Side-chain edits in a minibinder designed against HsaB

The target was HsaB, the reductase subunit of a flavin-dependent monooxygenase from Alphaproteobacteria.

Target sequence: MLDNVPFDPRALRNAFGRFASGITVVSLTDDQDRPTGVTVSSFSSLSLDPPLCLFSLGKTQASRKWIESGAGFNVNILGHGQSAAAWQFAKPLEDKFEGLDWFPGRNGLPVIAGALCHFECTKWNLYDGGDHVIVVGHIEHFIEGDGDPLVFYRGKMATVAE

Starting sequence of the 91-residue binder: GLEELLEALEELLSEMKANGGRGLSELEARRLRLIEPEDLGNPETLDEVYQLGREAAREDPEVAARARRAERALEAFIRDEEREARRRRRR

Folding the sequences together gives this model.
């Protein structure tokens, strides 16, 4: 007989939090062509040839359906002065961009003004990841900006120190 | 501020857990059980909590009331964050 001892989910989550990350907003349009987005801390580079990036979304996240059904999305790397933008997308409102400064990218999808960098992506592939979906984007265009990052570490927003 | 937001979210989370996640799918109920108060500092988790609350509110007026309170607290918190960011930029 094999015994399985489940991980304590709190302990595992805390262990994941030891890995500092940036914060991004994935921006796109909903089924009524309204600007929308989701804040994620799971963004990663993947490949230079072809140029790919990835992030994951919880399967219970409402924005997942528009990522899965849409033709593309933008990834916006947030600067340390943009913590309000990171929280904005947690609002359960129809207009998640209310009060944010944004403009359309080359792909016509929303770009968060003042981001450190943004990537304009088409959907490359989706993979099952347990309670998440892994979204892989093909990078069609990107623009770099300046500034220090908004950092996520051990469940808290932070910035880099000198 | 942040304390008012966290209190409102903890009340929402507690209410949903007290009714066993009624109105939620099996996947949603399993996710709810994994969310703890210390996770509420993560915007991605807040997004999930509000979505779960919206689903549960269909069958539970107490959840609906707490969700609306938490929404107002978040809006106030964001306004505070924007004011702080502007003050720092003037320096």
């Amino acid at each position: 007989m094999l015994d399985n001892v489940p991980f304590d989910p709190r302990a595992l989550r805390n262990a994941f939090g030891r890995f500092a990350s940036g914060i991004t907003v994935v921006s796109l349009t909903d089924d009524q062509d309204r600007p929308t987005g989701v804040t994620v801390s799971s963004f990663s580079s993947l490949s230079l040839d072809p140029p790919l990036c990835l992030f994951s979304l919880g399967k219970t996240q409402a924005s997942r359906k528009w990522i899965e059904s849409g033709a593309g999305f933008n990834v916006n790397i947030l600067g340390h002065g943009q913590s309000a933008a990171a929280w904005q997308f947690a609002k359960p409102l129809e207009d998640k961009f209310e009060g944010l400064d944004w403009f359309p990218g080359r792909n016509g999808l929303p770009v968060i003004a003042g981001a450190l960098c943004h990537f304009e992506c088409t959907k490359w592939n989706l993979y099952d990841g347990g309670d998440h979906v892994i979204v892989v984007g093909h990078i069609e265009h990107f623009i770099e900006g300046d500034g220090d990052p908004l950092v996520f570490y051990r469940g808290k927003m932070a910035t880099v120190a000198e | 501020g942040l304390e008012e937001l966290l209190e409102a979210l903890e009340e929402l989370l507690s209410e949903m857990k007290a009714n066993g996640g009624r109105g939620l799918s099996e996947l949603e109920a399993r996710r709810l059980r994994l969310i703890e108060p210390e996770d509420l500092g993560n915007p991605e988790t807040l997004d999930e909590v509000y979505q779960l609350g919206r689903e549960a509110a269909r069958e539970d007026p107490e959840v609906a009331a707490r969700a609306r309170r938490a929404e107002r607290a978040l809006e106030a918190f964001i306004r505070d964050e924007e004011r702080e960011a502007r003050r720092r930029r003037r320096r």

All structures and effects on binding were predicted computationally, and none was measured.

The first design, E36F+I78Y, left predicted binding about the same as that of the starting binder, which remained the template. Loop residue 36 exchanged a salt bridge with target R10 for packing against R10 and P9. In helix 4, Y78 stayed against target K91 and hydrogen-bonded to the backbone of E98, but lost the isoleucine's contact with W87. The gains and losses may have cancelled.

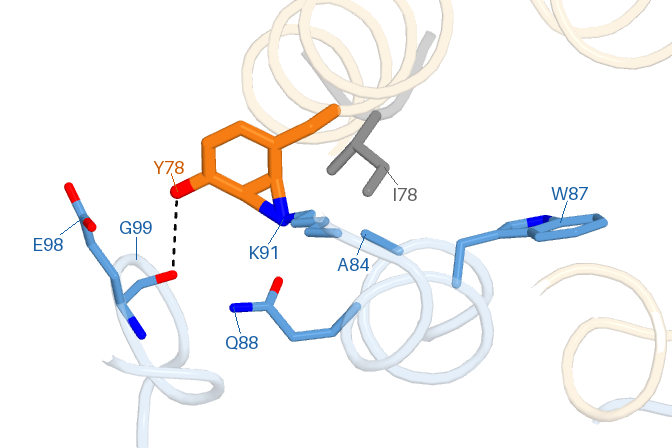
I78Y near target W87, K91 and E98, with the old side chain in gray, the new one in orange and target residues in blue. Throughout, dashed lines are the polar contacts of just the one model drawn; only those that persist from model to model count as bonds in the text.

E44K+E48D was predicted to impair binding severely, and was discarded. In helix 3, E44 had packed against target V40 and hydrogen-bonded with S41 and Q61, while E48 had hydrogen-bonded to T60. The model could not place the edited binder reliably. Either the charge reversal at 44 or the shorter reach at 48 could have disrupted this polar patch.

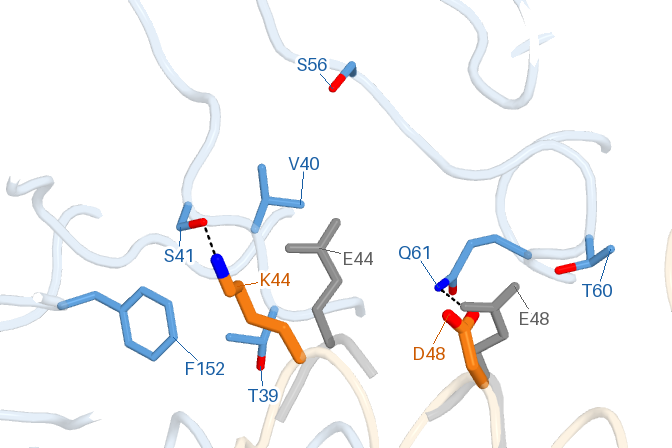
E44K+E48D with target V40, S41, T60 and Q61.

E38D+Y50F was predicted to bind more tightly and became the template. The shorter D38, in the binder's loop, kept the salt bridge to target R10, although it no longer packed against that residue. F50 in helix 3 lay against target P92, as the tyrosine had. A proline ring offers a nonpolar surface, so the hydroxyl may have been unnecessary, but the contacts did not reveal which edit helped.

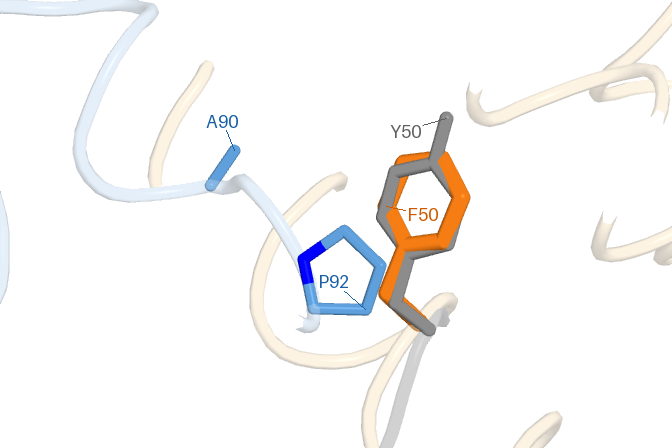
Y50F beside target A90 and P92.

The single edit L34A was favored by the calculation and was carried forward. L34, in helix 2, had packed against target L2 and P9 and made a backbone hydrogen bond to R13, whereas alanine made no lasting contact. Binder R31 also lost its salt bridge to target D131, while binder D47 and E48 gained contacts with target Q61. Removing the leucine may have let helix 3 settle more favorably.

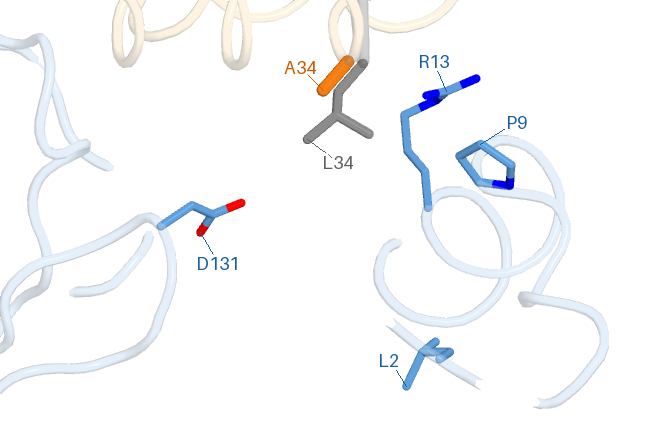
L34A with target L2, P9, R13 and D131.

With L52F+R88E, predicted binding was stronger again, and both edits entered the template. L52 in helix 3 had made no persistent contact, but the larger phenylalanine reached target T60, whose methyl group can pack against an aromatic ring. Binder E28 and Q51 also gained contacts with T60. In helix 4, R88 had only grazed target H80, and E88 made no stable contact. Fuller coverage of T60 was a plausible explanation, although neither edit was tested alone.

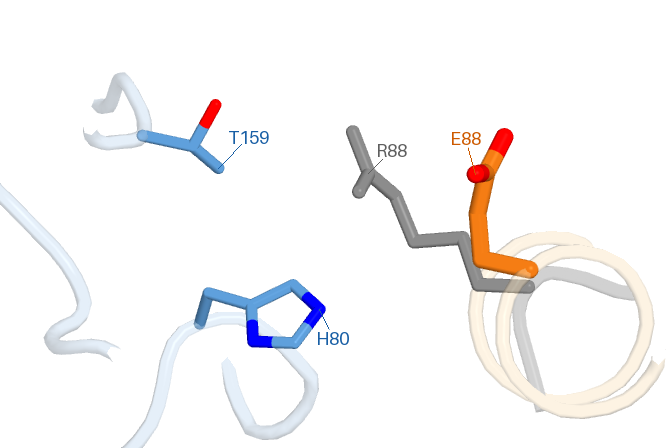
R88E near target H80 and T159.

A34Q+F77N made no appreciable difference to predicted binding and was not retained. Q34 only brushed target R13 and D131. In helix 4, asparagine gave up most of the packing of F77 against target W87, but binder L2, L74 and E81 gained contacts with that tryptophan, perhaps compensating for the missing ring.

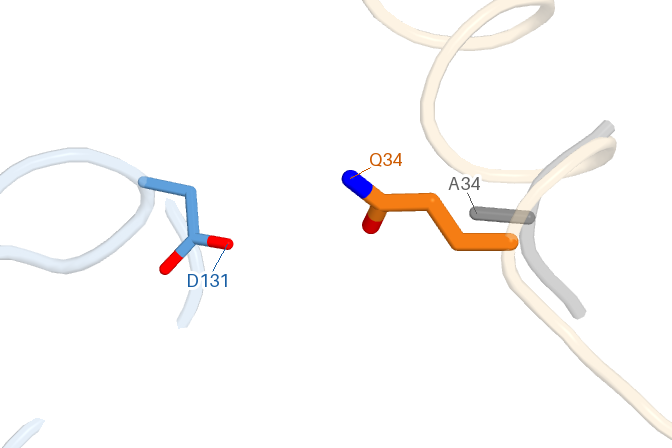
A34Q near target D131.

E44Q+L46A was predicted to improve binding and gave the next template. Q44 kept its backbone hydrogen bond to target Q61 and now packed against that residue rather than V40. A46, also in helix 3, still touched target W87, and binder L5 and L74 gained packing against it. A neutral amide may have suited the polar patch better than a charge, or the smaller alanine may have let neighboring side chains close around the tryptophan.

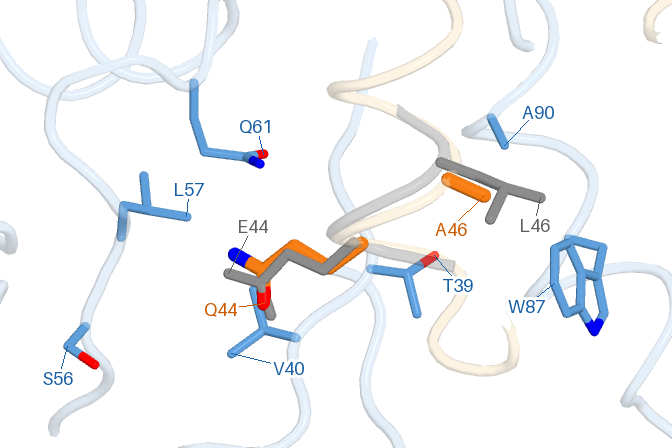
E44Q+L46A with target V40, Q61, W87 and A90.

The calculation was indifferent to E26P+A65R, so the template stayed as it was. Neither position 26 in helix 2 nor position 65 in helix 4 made sustained contact with the target before or after the edits, which probably explained why such different side chains were tolerated.

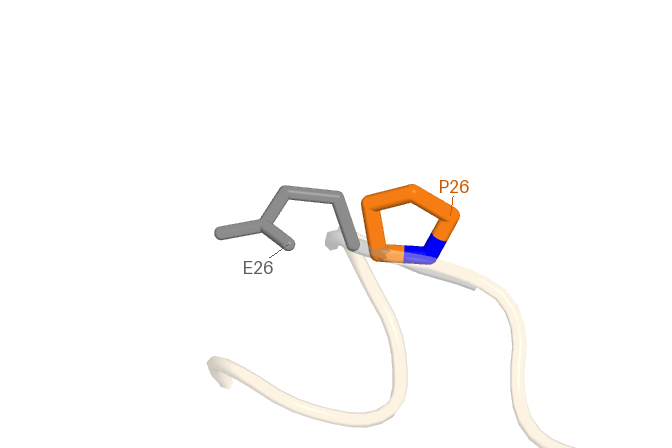
E26P, with no target residue close enough to be drawn.

A34Q, this time alone, left predicted binding essentially unchanged and was set aside. Where alanine had made no regular contact, glutamine again just reached target R13 and D131. Since this longer side chain was tolerated, the earlier benefit of L34A seemed to reflect the removal of leucine in particular rather than a strict need for a small residue.

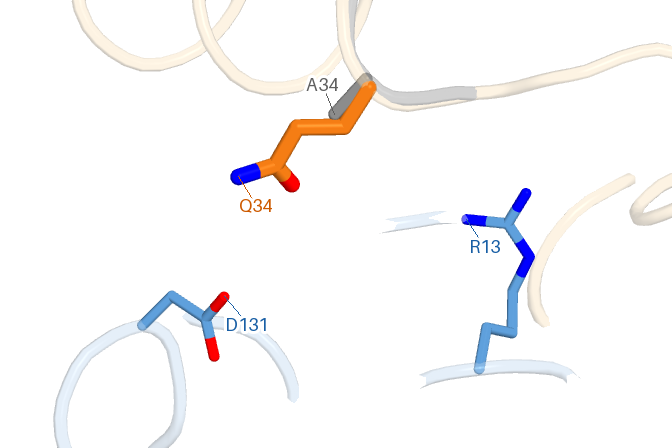
A34Q between target R13 and D131.

L74W was strongly disfavored by the calculation and was dropped. The leucine in helix 4 had fitted against target W87, A90 and K91. Tryptophan hydrogen-bonded to the backbone of W87 and packed against Q88, K91 and P92, but it lost the packing on W87 and A90, and binder I78 lost contact with target K91. The indole was probably too bulky for the leucine's place, and its new contacts did not make up for the altered fit.

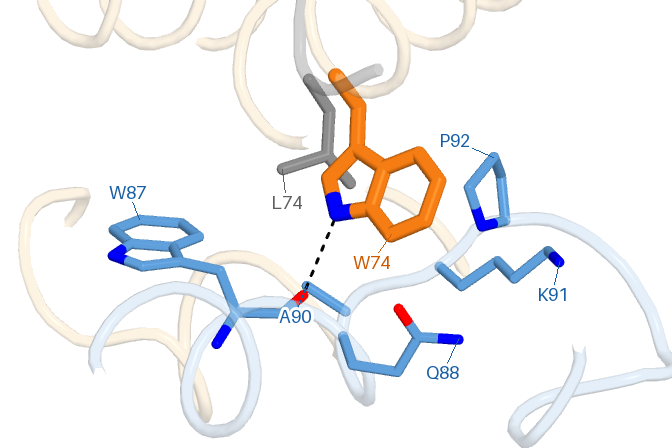
L74W among target W87, Q88, A90, K91 and P92.

The design with P43F+Q44T was predicted to bind more weakly, and the template was kept. Early in helix 3, P43 had nestled among target T39, A86, W87 and M157. Phenylalanine kept these contacts except that with A86, while T44 lost the glutamine's hold on target Q61. Binder N42 also left target F152, and the salt bridge from binder D47 to target K96 disappeared. Replacing a compact proline, or placing a short branched residue next to it, may have shifted the helix.

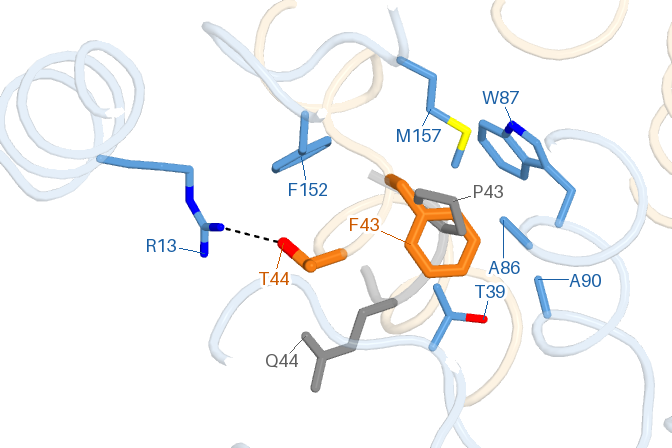
P43F+Q44T with target T39, A86, W87 and M157.

S14A+F77N had little effect on predicted binding and was not adopted. Position 14 in helix 1 had no consistent target contact as either residue. N77 again made only marginal contact with target W87, while binder L2 gained packing there. The aromatic ring at 77 thus appeared dispensable.

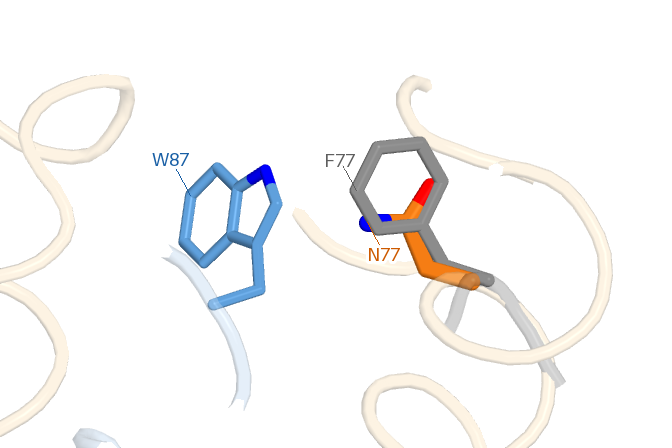
F77N beside target W87.

E75D+F77N was, by the model, about as likely to bind as the template, which was retained. In helix 4, E75 had scarcely reached target K91, whereas D75 formed a salt bridge with it. N77 loosened its contact with target W87, and binder A46 lost its own. Because the other designs with F77N had also been neutral, the salt bridge seemed to add little.

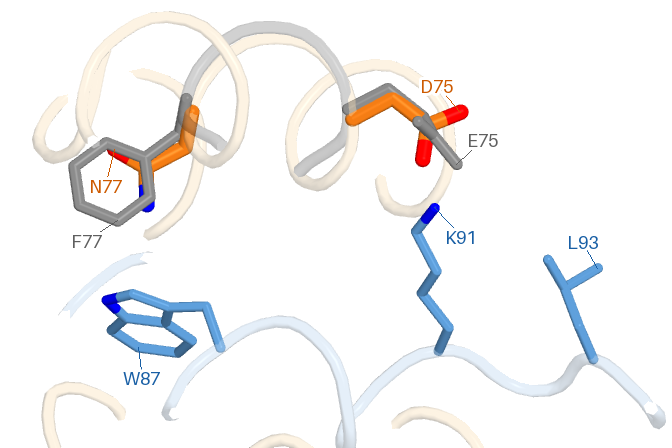
E75D+F77N with target W87, K91 and L93.

For A34V+D47N, predicted binding was again similar, and neither edit was kept. Valine at 34, like alanine, made no enduring contact. In helix 3, N47 still packed against target A90 but traded the salt bridge to K96 for hydrogen bonds to the backbone of A90 and K91. An amide can donate such bonds where a carboxylate cannot, which may have offset the lost charge pair. Binder Q51 meanwhile shifted from target T60 and A62 toward P92.

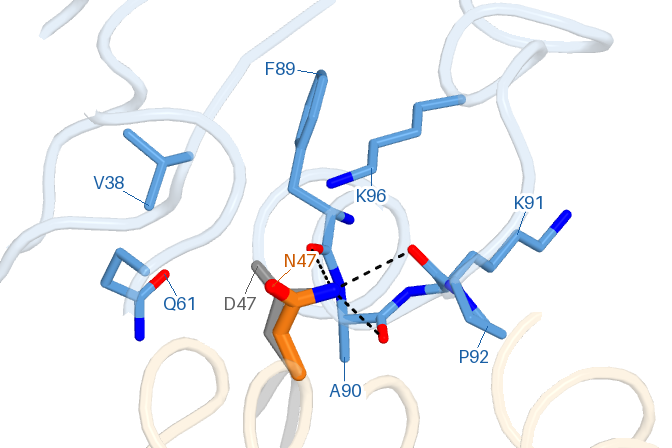
D47N with target A90, K91 and K96.

A34Q+E75D neither raised nor lowered predicted binding appreciably, leaving the template in place. Q34 once more lay at the edge of target R13 and D131, and D75 again paired with target K91. Salt bridges on a protein surface compete with water, which might explain why this one brought no evident gain.

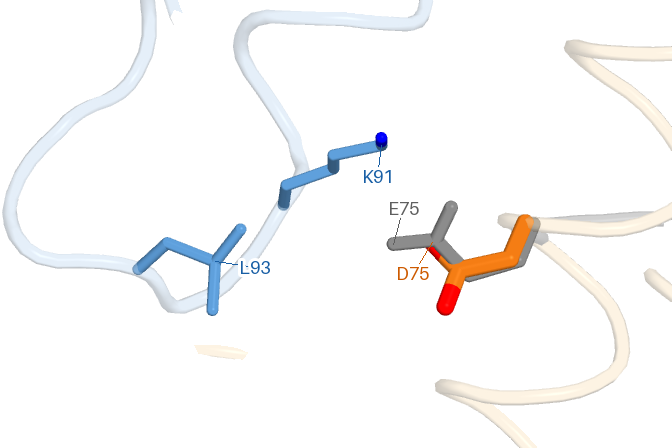
E75D near target K91 and L93.

E36V+E75P made the binder far less likely to bind, by the model, and was not pursued. E36 had only skimmed target R10 and R13, and E75 target K91, yet no dependable bound structure emerged after the edits. Since phenylalanine at 36 and aspartate at 75 had been tolerated, lost side-chain contacts were an unlikely cause. Proline lacks the backbone hydrogen needed within a helix and may have distorted helix 4, though an effect of V36 could not be excluded.

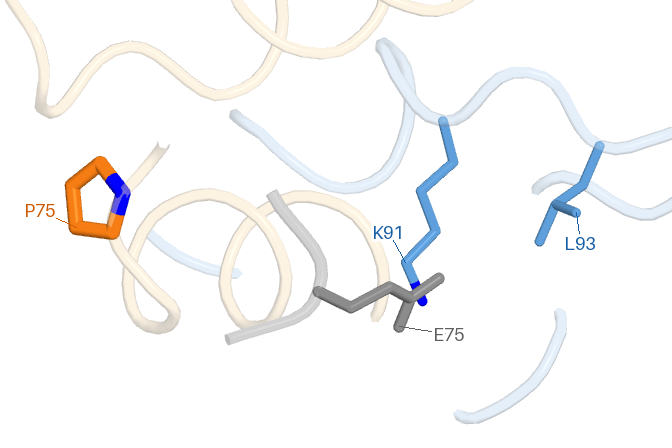
E75P laid onto the template's pose, near target K91 and L93.

Predicted binding was much weaker with F77Y+I78R, and these edits were also discarded. Y77 packed against target W87 as phenylalanine had. R78 kept contact with W87 and added packing and a hydrogen bond to Q88, but it put a positive charge close to target K91, against which isoleucine had packed. Given that N77 and Y78 had been tolerated, repulsion was the likeliest explanation, although the two edits were not separated.

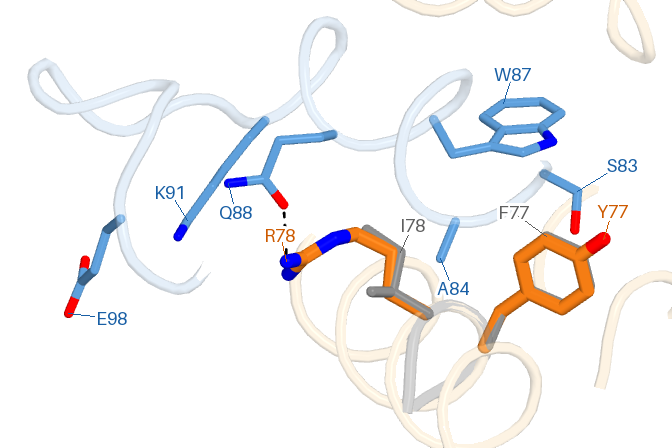
F77Y+I78R with target W87, Q88 and K91.

The best design overall was therefore the template carrying L34A+E38D+E44Q+L46A+Y50F+L52F+R88E. It was predicted to bind far more tightly than the starting binder, and its interface was modelled with confidence.

Final sequence: GLEELLEALEELLSEMKANGGRGLSELEARRLRAIEPDDLGNPQTADEVFQFGREAAREDPEVAARARRAERALEAFIRDEEREARRERRR

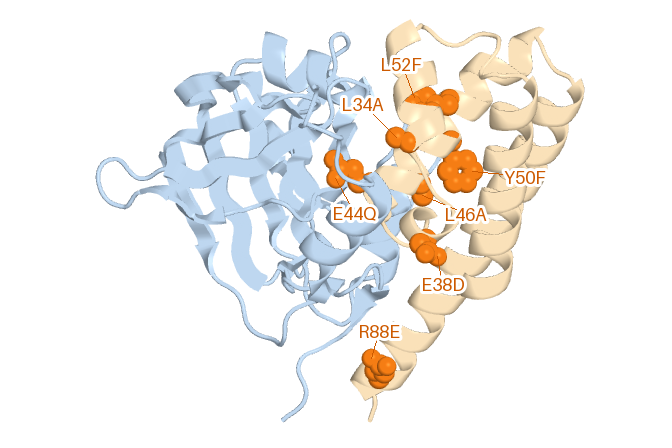
The final complex, with the target in pale blue, the binder in pale orange and side chains that differ from the start as orange spheres.

Taken together, the predictions favored a binder whose helices 3 and 4 covered target W87, A90, K91 and P92 with well-fitting nonpolar groups: proline at 43, alanine at 46, phenylalanine at 50, leucine at 74 and isoleucine at 78. Against target T60, Q61 and A62, they favored polar residues with some reach, namely binder Q44, E48 and Q51, together with an aromatic ring at 52. Aspartates at binder positions 38 and 39 complemented target R10 and R13, while position 47 accepted either aspartate or asparagine. Position 77 tolerated the loss of its ring, and alanine, valine or glutamine served at 34. Most of these preferences were inferred from paired edits or from contacts that persisted.

The clearest residues to avoid, according to the calculations, were tryptophan at 74 and leucine at 34, each of which was compared through a single edit. Paired edits also argued against a positive charge at 78 beside target K91, proline at 75 within helix 4, and the combinations of lysine at 44 with aspartate at 48 and of phenylalanine at 43 with threonine at 44. Overall, the predictions favored a close fit around target W87 and T60 over added bulk at 74 or an extra salt bridge to target K91.